Designing a nanobody against TnpV

The target is the transposon-encoded protein TnpV from Lachnospiraceae, possibly just one domain of it: MEKHIYDDKNGLHYTLAEDSMYYPDLALPQEEDVWVGKYGLLCEAYLREHRNSLYMSLYLSGKLNKHLLEINEQAQTQIDKMVAHWAKLNGCDEKFKATNQTAWVARMNNYKMMAEELIMKKNIYI

The starting nanobody, numbered sequentially along its chain, is: EVQLVESGGGLVQAGGSLRLSCVASGIISENDIMAWYRQPPGNERDWVATIAIDIKFYADSVKGRFTVSRDNAKNTLYLQMNSLEPEDTATYYCWDFDRDIWGQGTLVTVSS

Co-folded model of the target and the binder:
């Protein structure tokens, strides 16, 4: 049996223990295996490049994934609220969709893009 | 609790200008998402402009003519309206997205 192995699916190194079981090396956090969502990934990239002290604090304490998941949920909730609000006030509802589907899709995509820009600046790129 | 009060509305000739103000009773941050909406007589409320931080969005009908801004020291949101048209006649409201609160509105009438 190999003493040390690498799992390229999760990017972790493993060491064979005395009980004949493989355990991940303690120096590598397990948090990279969790999908944190679009806004979580954008937040991670921002923290790594522009807020490195906070990133390293979260990473080394094992709290990074929890933080990124919370950011992703908060961002998604606020984006959905804002898009729904604009859609309602601009008449972009199911009635409009039924007779103007191409315009409806274009308008809803525009609302989402505007909401994303606002919410990312407000909640993520701080 | 934050309350919003709009002012600066009135009667103006087509081609004229007005500046609307929305004063908040509490502290507003540059991170707060604020917006202007308008309700033309007999119609539903329409979006006009949104501001947060340095990001500004405008409805196509007002782009290039209206400017949204804010003065955080005065807790005040502004809407500068230039090249006014009769179609701009409406009651104008400010809206705080984060708190989901509206002002009482200020009437703008543009005569031809």
């Amino acid at each position: 049996m190999e003493k040390h192995i690498y799992d390229d699916k999760n990017g972790l190194h493993y060491t064979l223990a005395e009980d004949s079981m493989y355990y991940p090396d303690l120096a590598l956090p397990q948090e990279e295996d969790v999908w944190v969502g679009k806004y979580g990934l954008l937040c991670e990239a921002y923290l790594r490049e522009h807020r490195n002290s906070l990133y390293m604090s979260l990473y080394l304490s094992g709290k990074l994934n929890k933080h990124l998941l919370e950011i992703n949920e908060q961002a998604q909730t606020q984006i959905d609220k804002m898009v729904a609000h604009w859609a309602k006030l601009n008449g972009c509802d199911e009635k409009f969709k039924a007779t103007n589907q191409t315009a409806w899709v274009a308008r809803m995509n525009n609302y989402k893009m505007m909401a994303e820009e606002l919410i990312m600046k407000k909640n993520i790129y701080i | 609790e934050v309350q919003l009060v709009e002012s600066g509305g009135g009667l103006v000739q087509a081609g004229g200008s007005l500046r609307l103000s929305c004063v908040a009773s509490g502290i507003i941050s540059e991170n707060d998402i604020m917006a202007w909406y308008r309700q033309p007589p007999g119609n539903e409320r329409d979006w006009v402009a949104t501001i947060a931080i340095d990001i500004k969005f405008y409805a196509d009908s007002v782009k290039g003519r209206f400017t949204v801004s804010r003065d955080n020291a005065k807790n005040t949101l502004y809407l500068q309206m230039n090249s006014l048209e009769p179609e701009d006649t409406a009651t104008y409201y400010c809206w705080d997205f984060d708190r989901d609160i509206w002002g009482q509105g200020t009437l703008v009438t543009v005569s031809s």

Every structure and binding effect here is a model's prediction, plausible but unmeasured.

The first variant, N31E in CDR1 with F97L in CDR3, shows a predicted loss in affinity. Binder N31 only grazes target K122, whereas F97 lies against target Q78, K81 and M82. Leucine may cover that patch less well than a flat ring, but the variant cannot be placed reliably, so its contacts are unknown. The starting design remains the current lead.

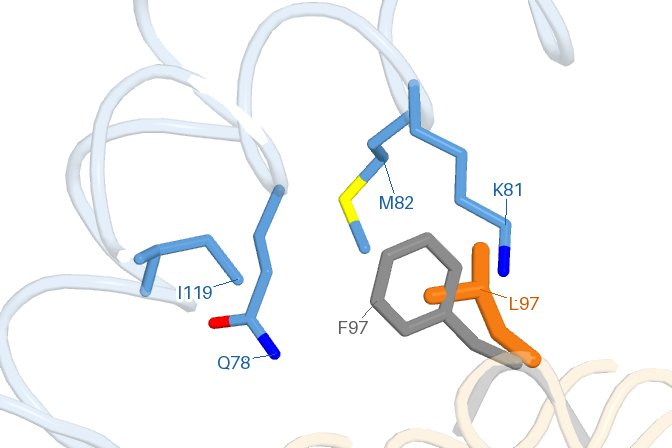
F97L is laid onto the earlier pose near target Q78, K81 and M82, with the old side chain gray, the new one orange and the target blue. These views use one predicted model apiece and draw its polar contacts as dashes; some don't hold up in repeat predictions, and the text doesn't count them.

F57W in CDR2 with D98R in CDR3 is expected to weaken binding. Binder F57 rests on target M114, E117 and L118, and D98 forms a salt bridge with target K122. Arginine would put a positive charge beside that lysine, and tryptophan needs more room. Either could explain the result, and no dependable pose emerges to separate them.

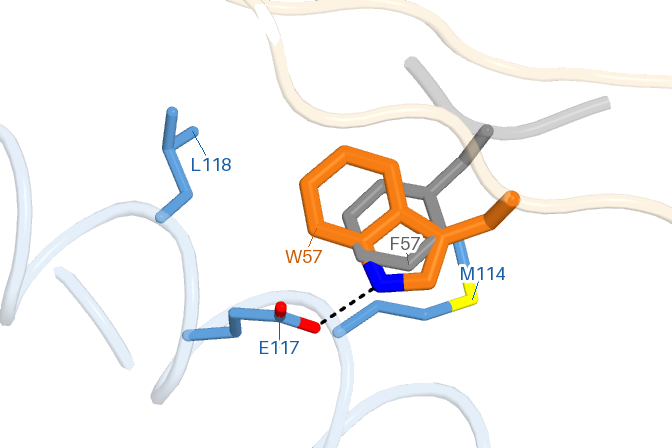
F57W is shown with target M114, E117 and L118.

Upon I33E in CDR1, I55F in CDR2 and F97A, the complex is predicted to form about as readily as before. The nanobody shifts. Residue 33 trades packing against target M82 and K122 for hydrogen bonds to target H85 and W86. Residue 55 moves from target E117, L118 and K121 to M114 and E117, while A97 makes no lasting contact. Binder I53 picks up target E117 and L118, but binder D54 loses its salt bridge to target K121. Gains and losses apparently cancel, and the current lead stays.

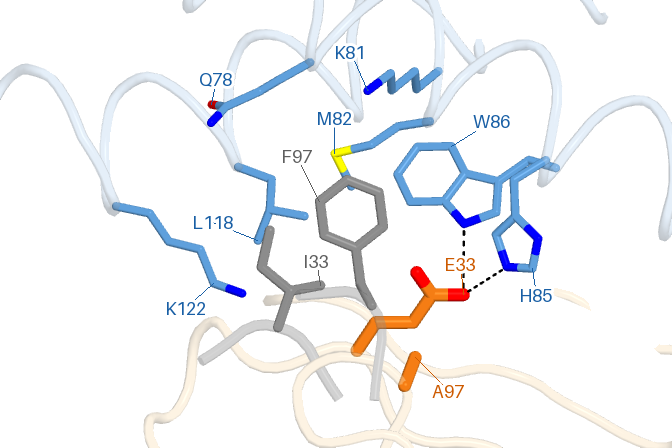
I33E and F97A are shown with target Q78, K81, M82, H85, W86 and K122.

If S29A and N31D in CDR1 are tested with A52F and I53A in CDR2, the variant is expected to come out ahead. Binder A52 only brushes target L118, but F52 lies against target K121 and K122, whose long aliphatic stems suit a ring. Shortening residue 53 loosens its contact with K121. Binder D31 gains a backbone hydrogen bond to K122, and framework W47 gains one to target N90, while residue 29 stays uninvolved. The new ring is an attractive explanation, though not an isolated one. All four substitutions enter the current lead.

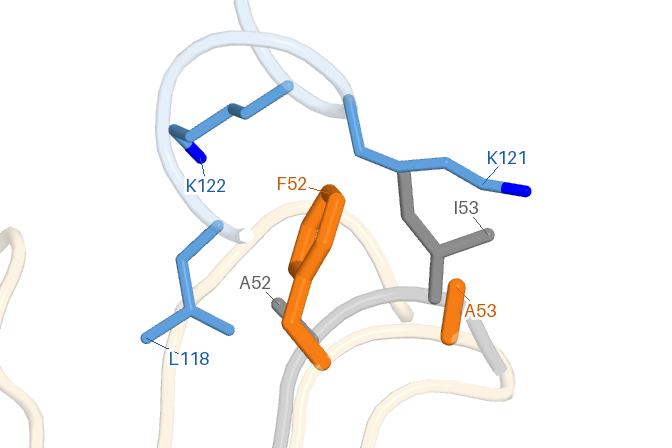
A52F and I53A are shown with target L118, K121 and K122.

Variant D54T in CDR2 with F97S gives a drop in computed affinity. Threonine cannot reproduce the salt bridge from binder D54 to target K121, and serine offers little to target K81 and M82, where F97 sits. No trustworthy pose results. Since the earlier F97A variant does without both interactions after shifting, their importance probably depends on the arrangement.

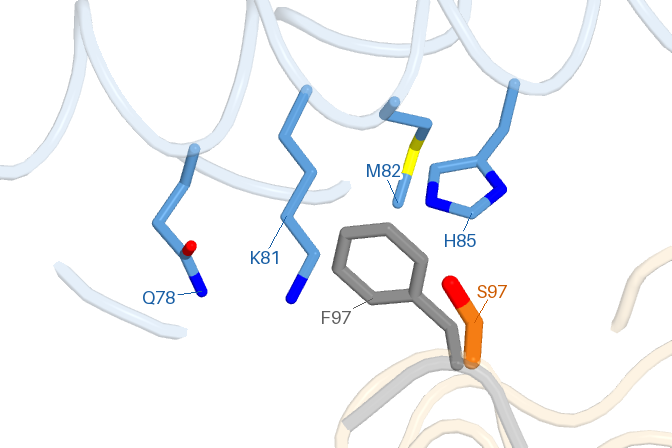
F97S is laid onto the earlier pose near target K81, M82 and H85.

The combination I33V, F52E, F57Y and F97Y is expected to weaken binding greatly. In the current lead, binder I33 touches target M82, L118 and K122, and the three phenylalanines cover neighboring helical surface. The variant has no settled placement. Glutamate at 52 is the most drastic change, and might be a poor substitute for a ring against the lysine stems despite its complementary charge.

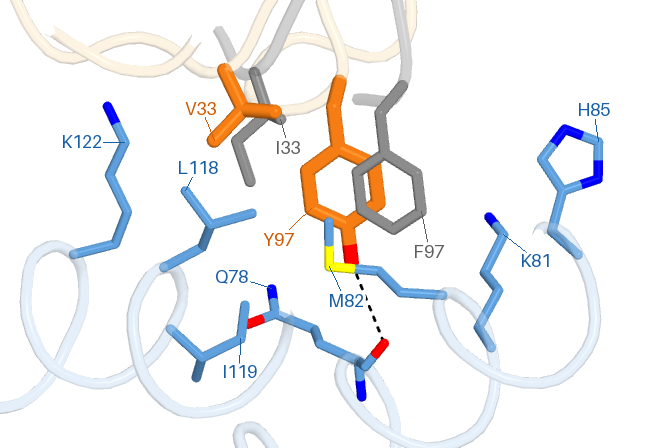
F97Y and I33V are shown with target K81, M82, L118 and K122.

Upon I33V with R99L in CDR3, the modelled complex forms far less readily, and its geometry is uncertain. Valine trims just one carbon from the side chain facing target M82, L118 and K122, and binder R99 has no persistent target contact to lose. The contacts do not explain so large an effect.

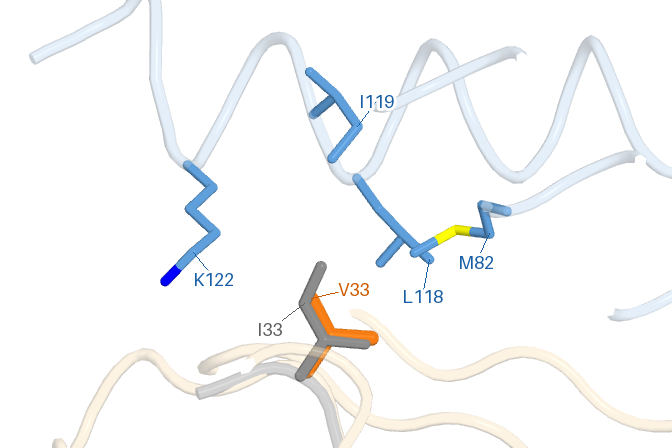
I33V is shown with target M82, L118 and K122.

If D31E, F52W and D54Y are tested together, they are predicted to fall far behind the current lead. All three binder positions address target K121 or K122, through a backbone hydrogen bond, ring packing and a salt bridge respectively. Adding bulk while removing the charge at 54 may spoil the fit around these lysines, though the model offers no firm pose to check.

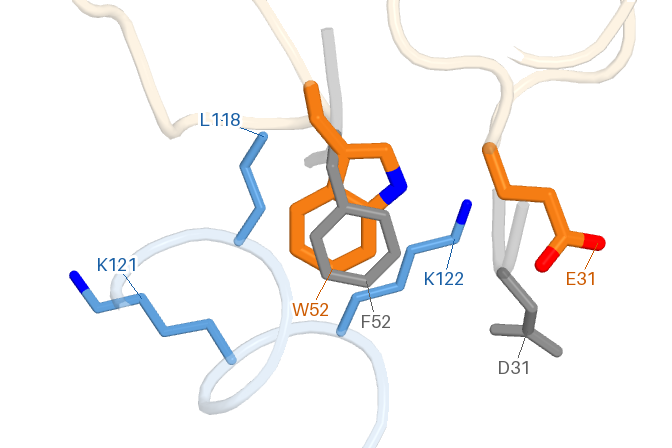
F52W and D31E are shown with target L118, K121 and K122.

Variant I33V, D54Y and F57L shows a large predicted loss in affinity, again without a credible placement. Besides shortening binder residue 33, it removes the acid paired with target K121 and the ring over target M114, E117 and L118. Those two CDR2 losses could plausibly compound each other.

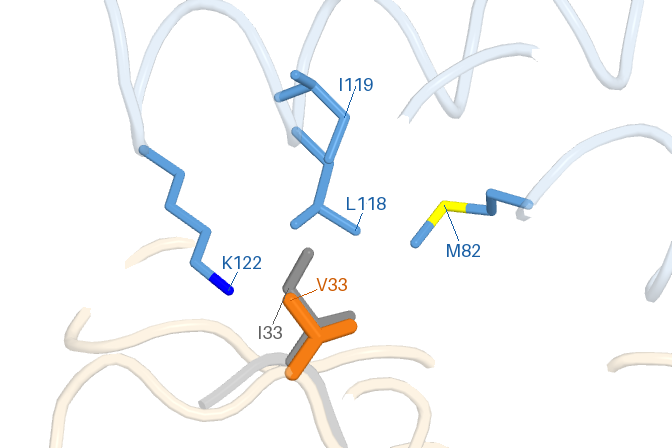
I33V is shown with target M82, L118 and K122.

I55N with F97M is expected to weaken binding sharply. Binder I55 sits against target E117, L118 and K121, where a polar amide would be a poor partner for the leucine. Methionine keeps residue 97 nonpolar beside target K81 and M82, but is more flexible than a ring. With the pose unresolved, both explanations remain inferences.

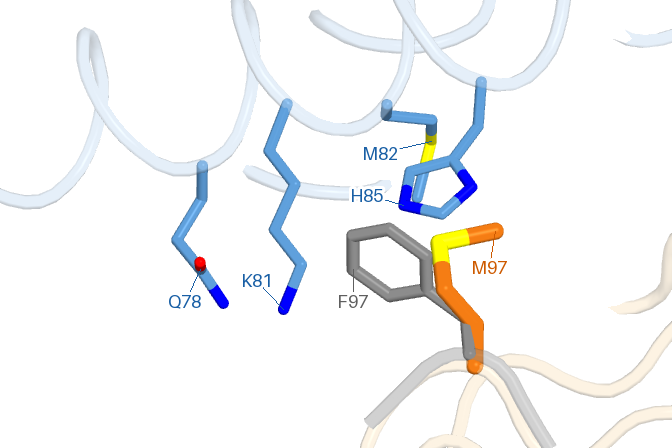
F97M is laid onto the earlier pose near target K81, M82 and H85.

Upon T50W in CDR2 with F97L, the complex is predicted to form much less readily. Binder T50 already touches target W86, so there may be no space for a second indole. Leucine again replaces the ring beside target K81 and M82. The model cannot dock this variant convincingly, and the two effects cannot be separated.

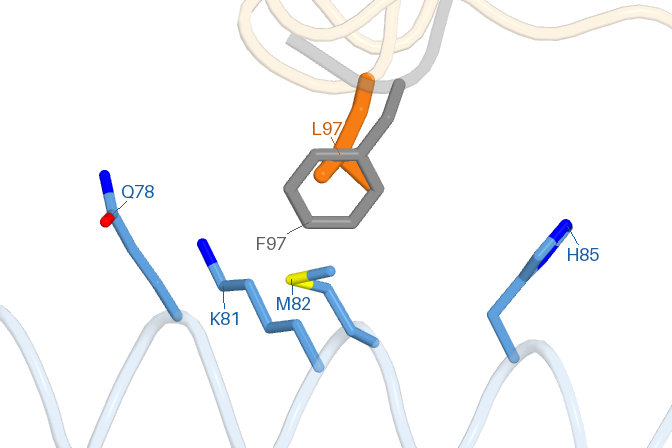
F97L is shown with target K81, M82 and H85.

If D31T, T50L and I55K are tested, the computed expectation puts them well behind the current lead. Binder D31 bonds to target K122 through backbone, which need not depend on its side chain. The likelier difficulties are a larger residue against target W86 and a lysine at 55 close to target K121, though no reliable pose confirms either.

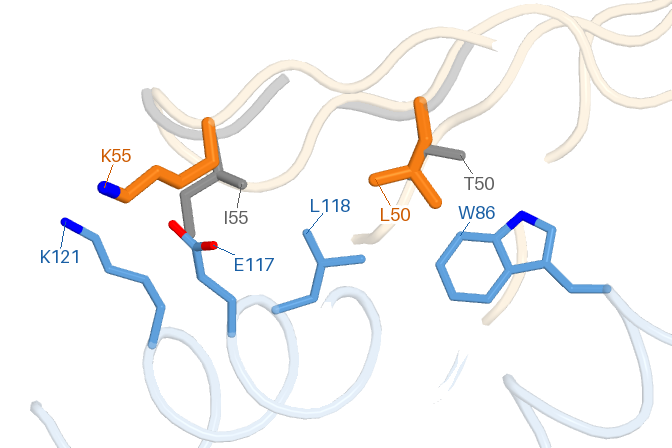
I55K and T50L are laid onto the earlier pose near target W86, E117, L118 and K121.

Variant T50E, F52L and F57Y brings a steep fall in predicted affinity and leaves the placement in doubt. It puts a charge beside target W86, removes the ring from target K121 and K122, and adds a hydroxyl near target E117. Burying an acid could be costly, although every replacement for binder T50 so far is also larger, so crowding fits too.

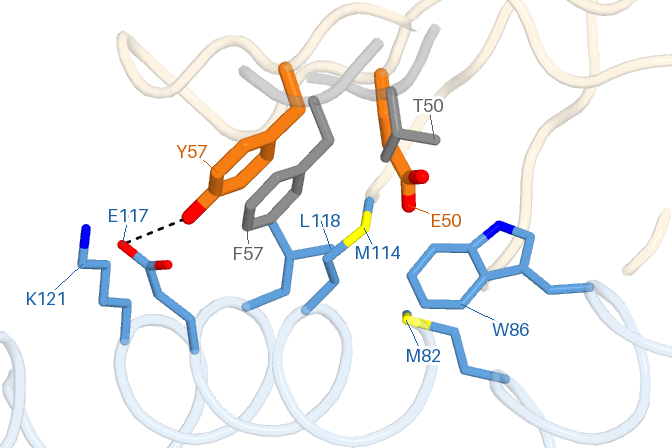
F57Y and T50E are shown with target W86, M114, E117 and L118.

A53L, D54S, F57V and F97Y together are expected to weaken binding severely. Binder A53 only skims target K121, but serine gives up the neighboring salt bridge, and valine is probably too short to span target M114, E117 and L118. Residue 97 keeps a ring for target K81 and M82. No clear pose survives, and no single substitution can be blamed.

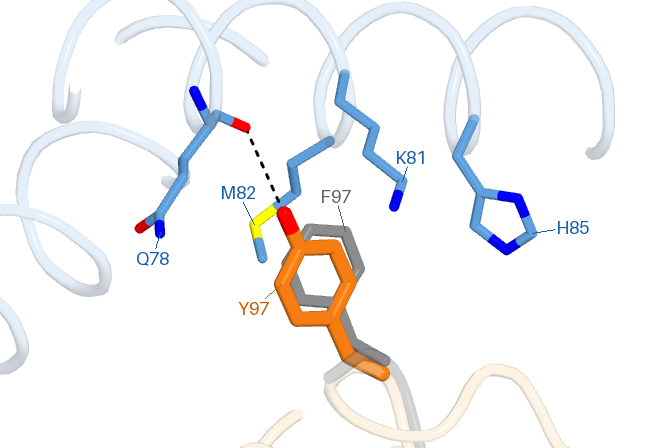
F97Y is shown with target K81, M82 and H85.

Upon F52R, I55V, F57W and F97D, the modelled complex forms far less readily and has no well-defined arrangement. Arginine would face target K121 and K122 with like charge, and aspartate would sit beside nonpolar target M82. The other two substitutions resize the binder's contacts with target E117 and L118. Several mismatches may be adding up.

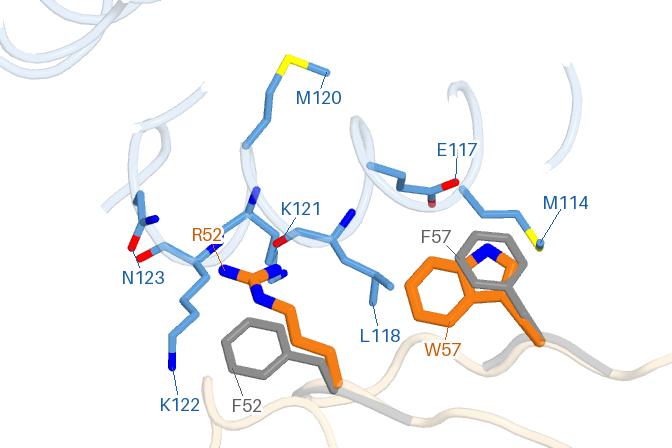
F57W and F52R are laid onto the earlier pose near target M114, E117, L118, K121 and K122.

If I33V is tested with W95G in CDR3, it is predicted to come out ahead of the current lead. Binder V33 keeps target M82 but lets go of L118 and K122, and glycine abandons the contact that W95 makes with target H85. Framework Y37 now lies against H85 and hydrogen bonds to it, while framework W47 reaches target L89. W47 loses its bond to target N90, and binder W102 leaves L89. Removing the indole may let the framework settle differently against this helix. Valine at 33 is evidently acceptable here, so the earlier losses may reflect its companions. Both substitutions join the current lead.

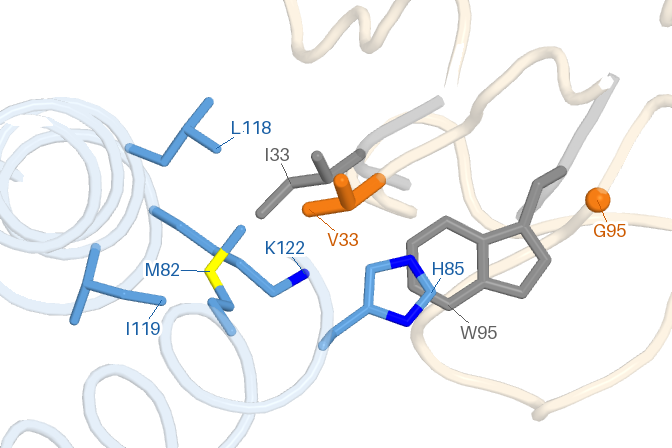
I33V and W95G are shown with target M82, H85, L118 and K122.

Variant F52E with I55F shows a large loss in computed affinity and cannot be positioned with confidence. Binder F52 now covers target L118, K121 and K122, with I55 adjoining it on E117, L118 and K121. Because I55F appears earlier in a variant that holds level, suspicion falls more on losing the ring at 52, though that earlier pose is different.

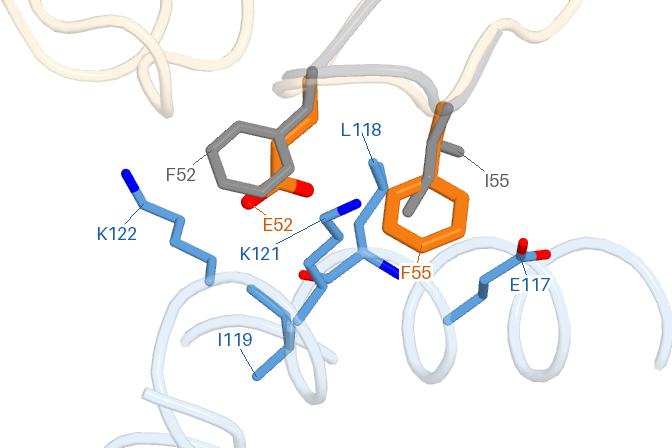
F52E and I55F are laid onto the earlier pose near target E117, L118, K121 and K122.

D31N with F57Y is expected to leave binding about as it is. Binder N31 preserves the backbone hydrogen bond to target K122. Y57 stays against target M114 and L118 and hydrogen bonds to E117, but no longer touches target W86 as F57 does in the current lead. This looks like an even exchange, and neither substitution is kept.

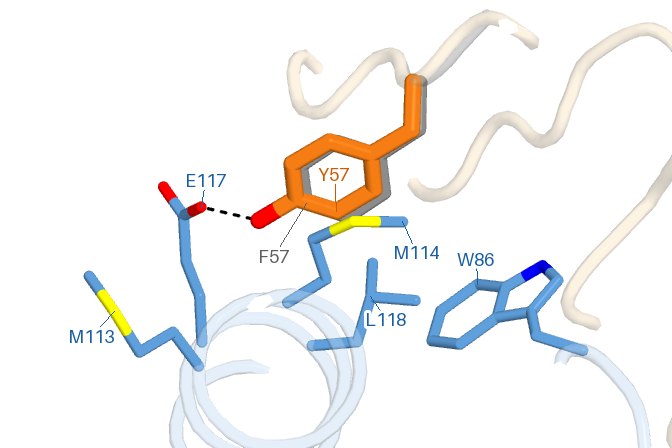
F57Y is shown with target W86, M114, E117 and L118.

Upon E30S, D31Y and D32E in CDR1, the complex is predicted to form more readily. Binder residue 30 makes no sustained contact either way, residue 32 still only grazes target K122, and Y31 exchanges the backbone hydrogen bond for a glancing contact with that lysine. The contacts do not account for the gain. All three substitutions are carried forward.

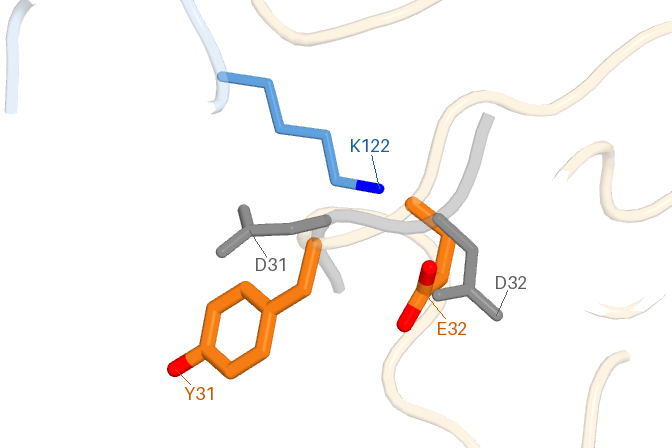
D31Y and D32E are shown with target K122.

This variant is the best overall, predicted to bind far better than the start, with moderate confidence in its interface. It carries S29A, E30S, N31Y, D32E, I33V, A52F, I53A and W95G, and its sequence is: EVQLVESGGGLVQAGGSLRLSCVASGIIASYEVMAWYRQPPGNERDWVATIFADIKFYADSVKGRFTVSRDNAKNTLYLQMNSLEPEDTATYYCGDFDRDIWGQGTLVTVSS

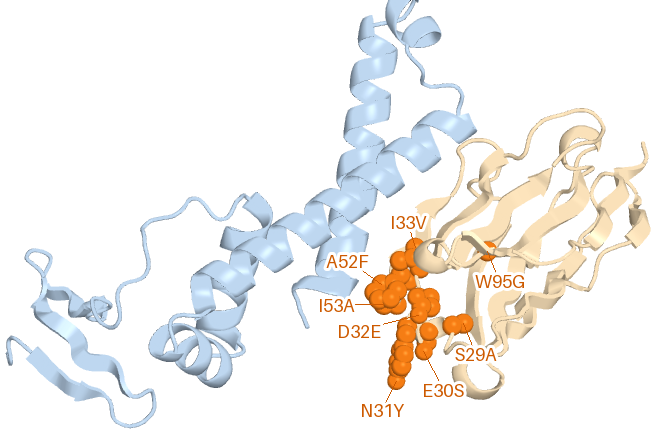
The final complex has the target in pale blue, the binder in pale orange and the side chains that differ from the start as orange spheres.

The predictions favor a binder that covers TnpV's nonpolar helical surface and lysine stems, with acids placed to meet the lysine tips. In CDR2, that means F52 against target K121 and K122, D54 paired with K121, I55 against target E117 and L118, and phenylalanine or tyrosine at 57 over target M114 and L118. In CDR3, F97 covers target K81, M82 and H85, while D98 pairs with target K122 and hydrogen bonds to Q78.

Binder V33 meets target M82, and T50 meets target W86. Framework Y37 and W47 engage target H85, W86 and L89, in an arrangement that accompanies glycine at 95. The predictions discourage larger residues at binder position 50, replacing F52 or D54, polar residues at 55 or 97, and positive charge facing the target lysines. Since every variant combines substitutions, these preferences remain inferences about individual positions.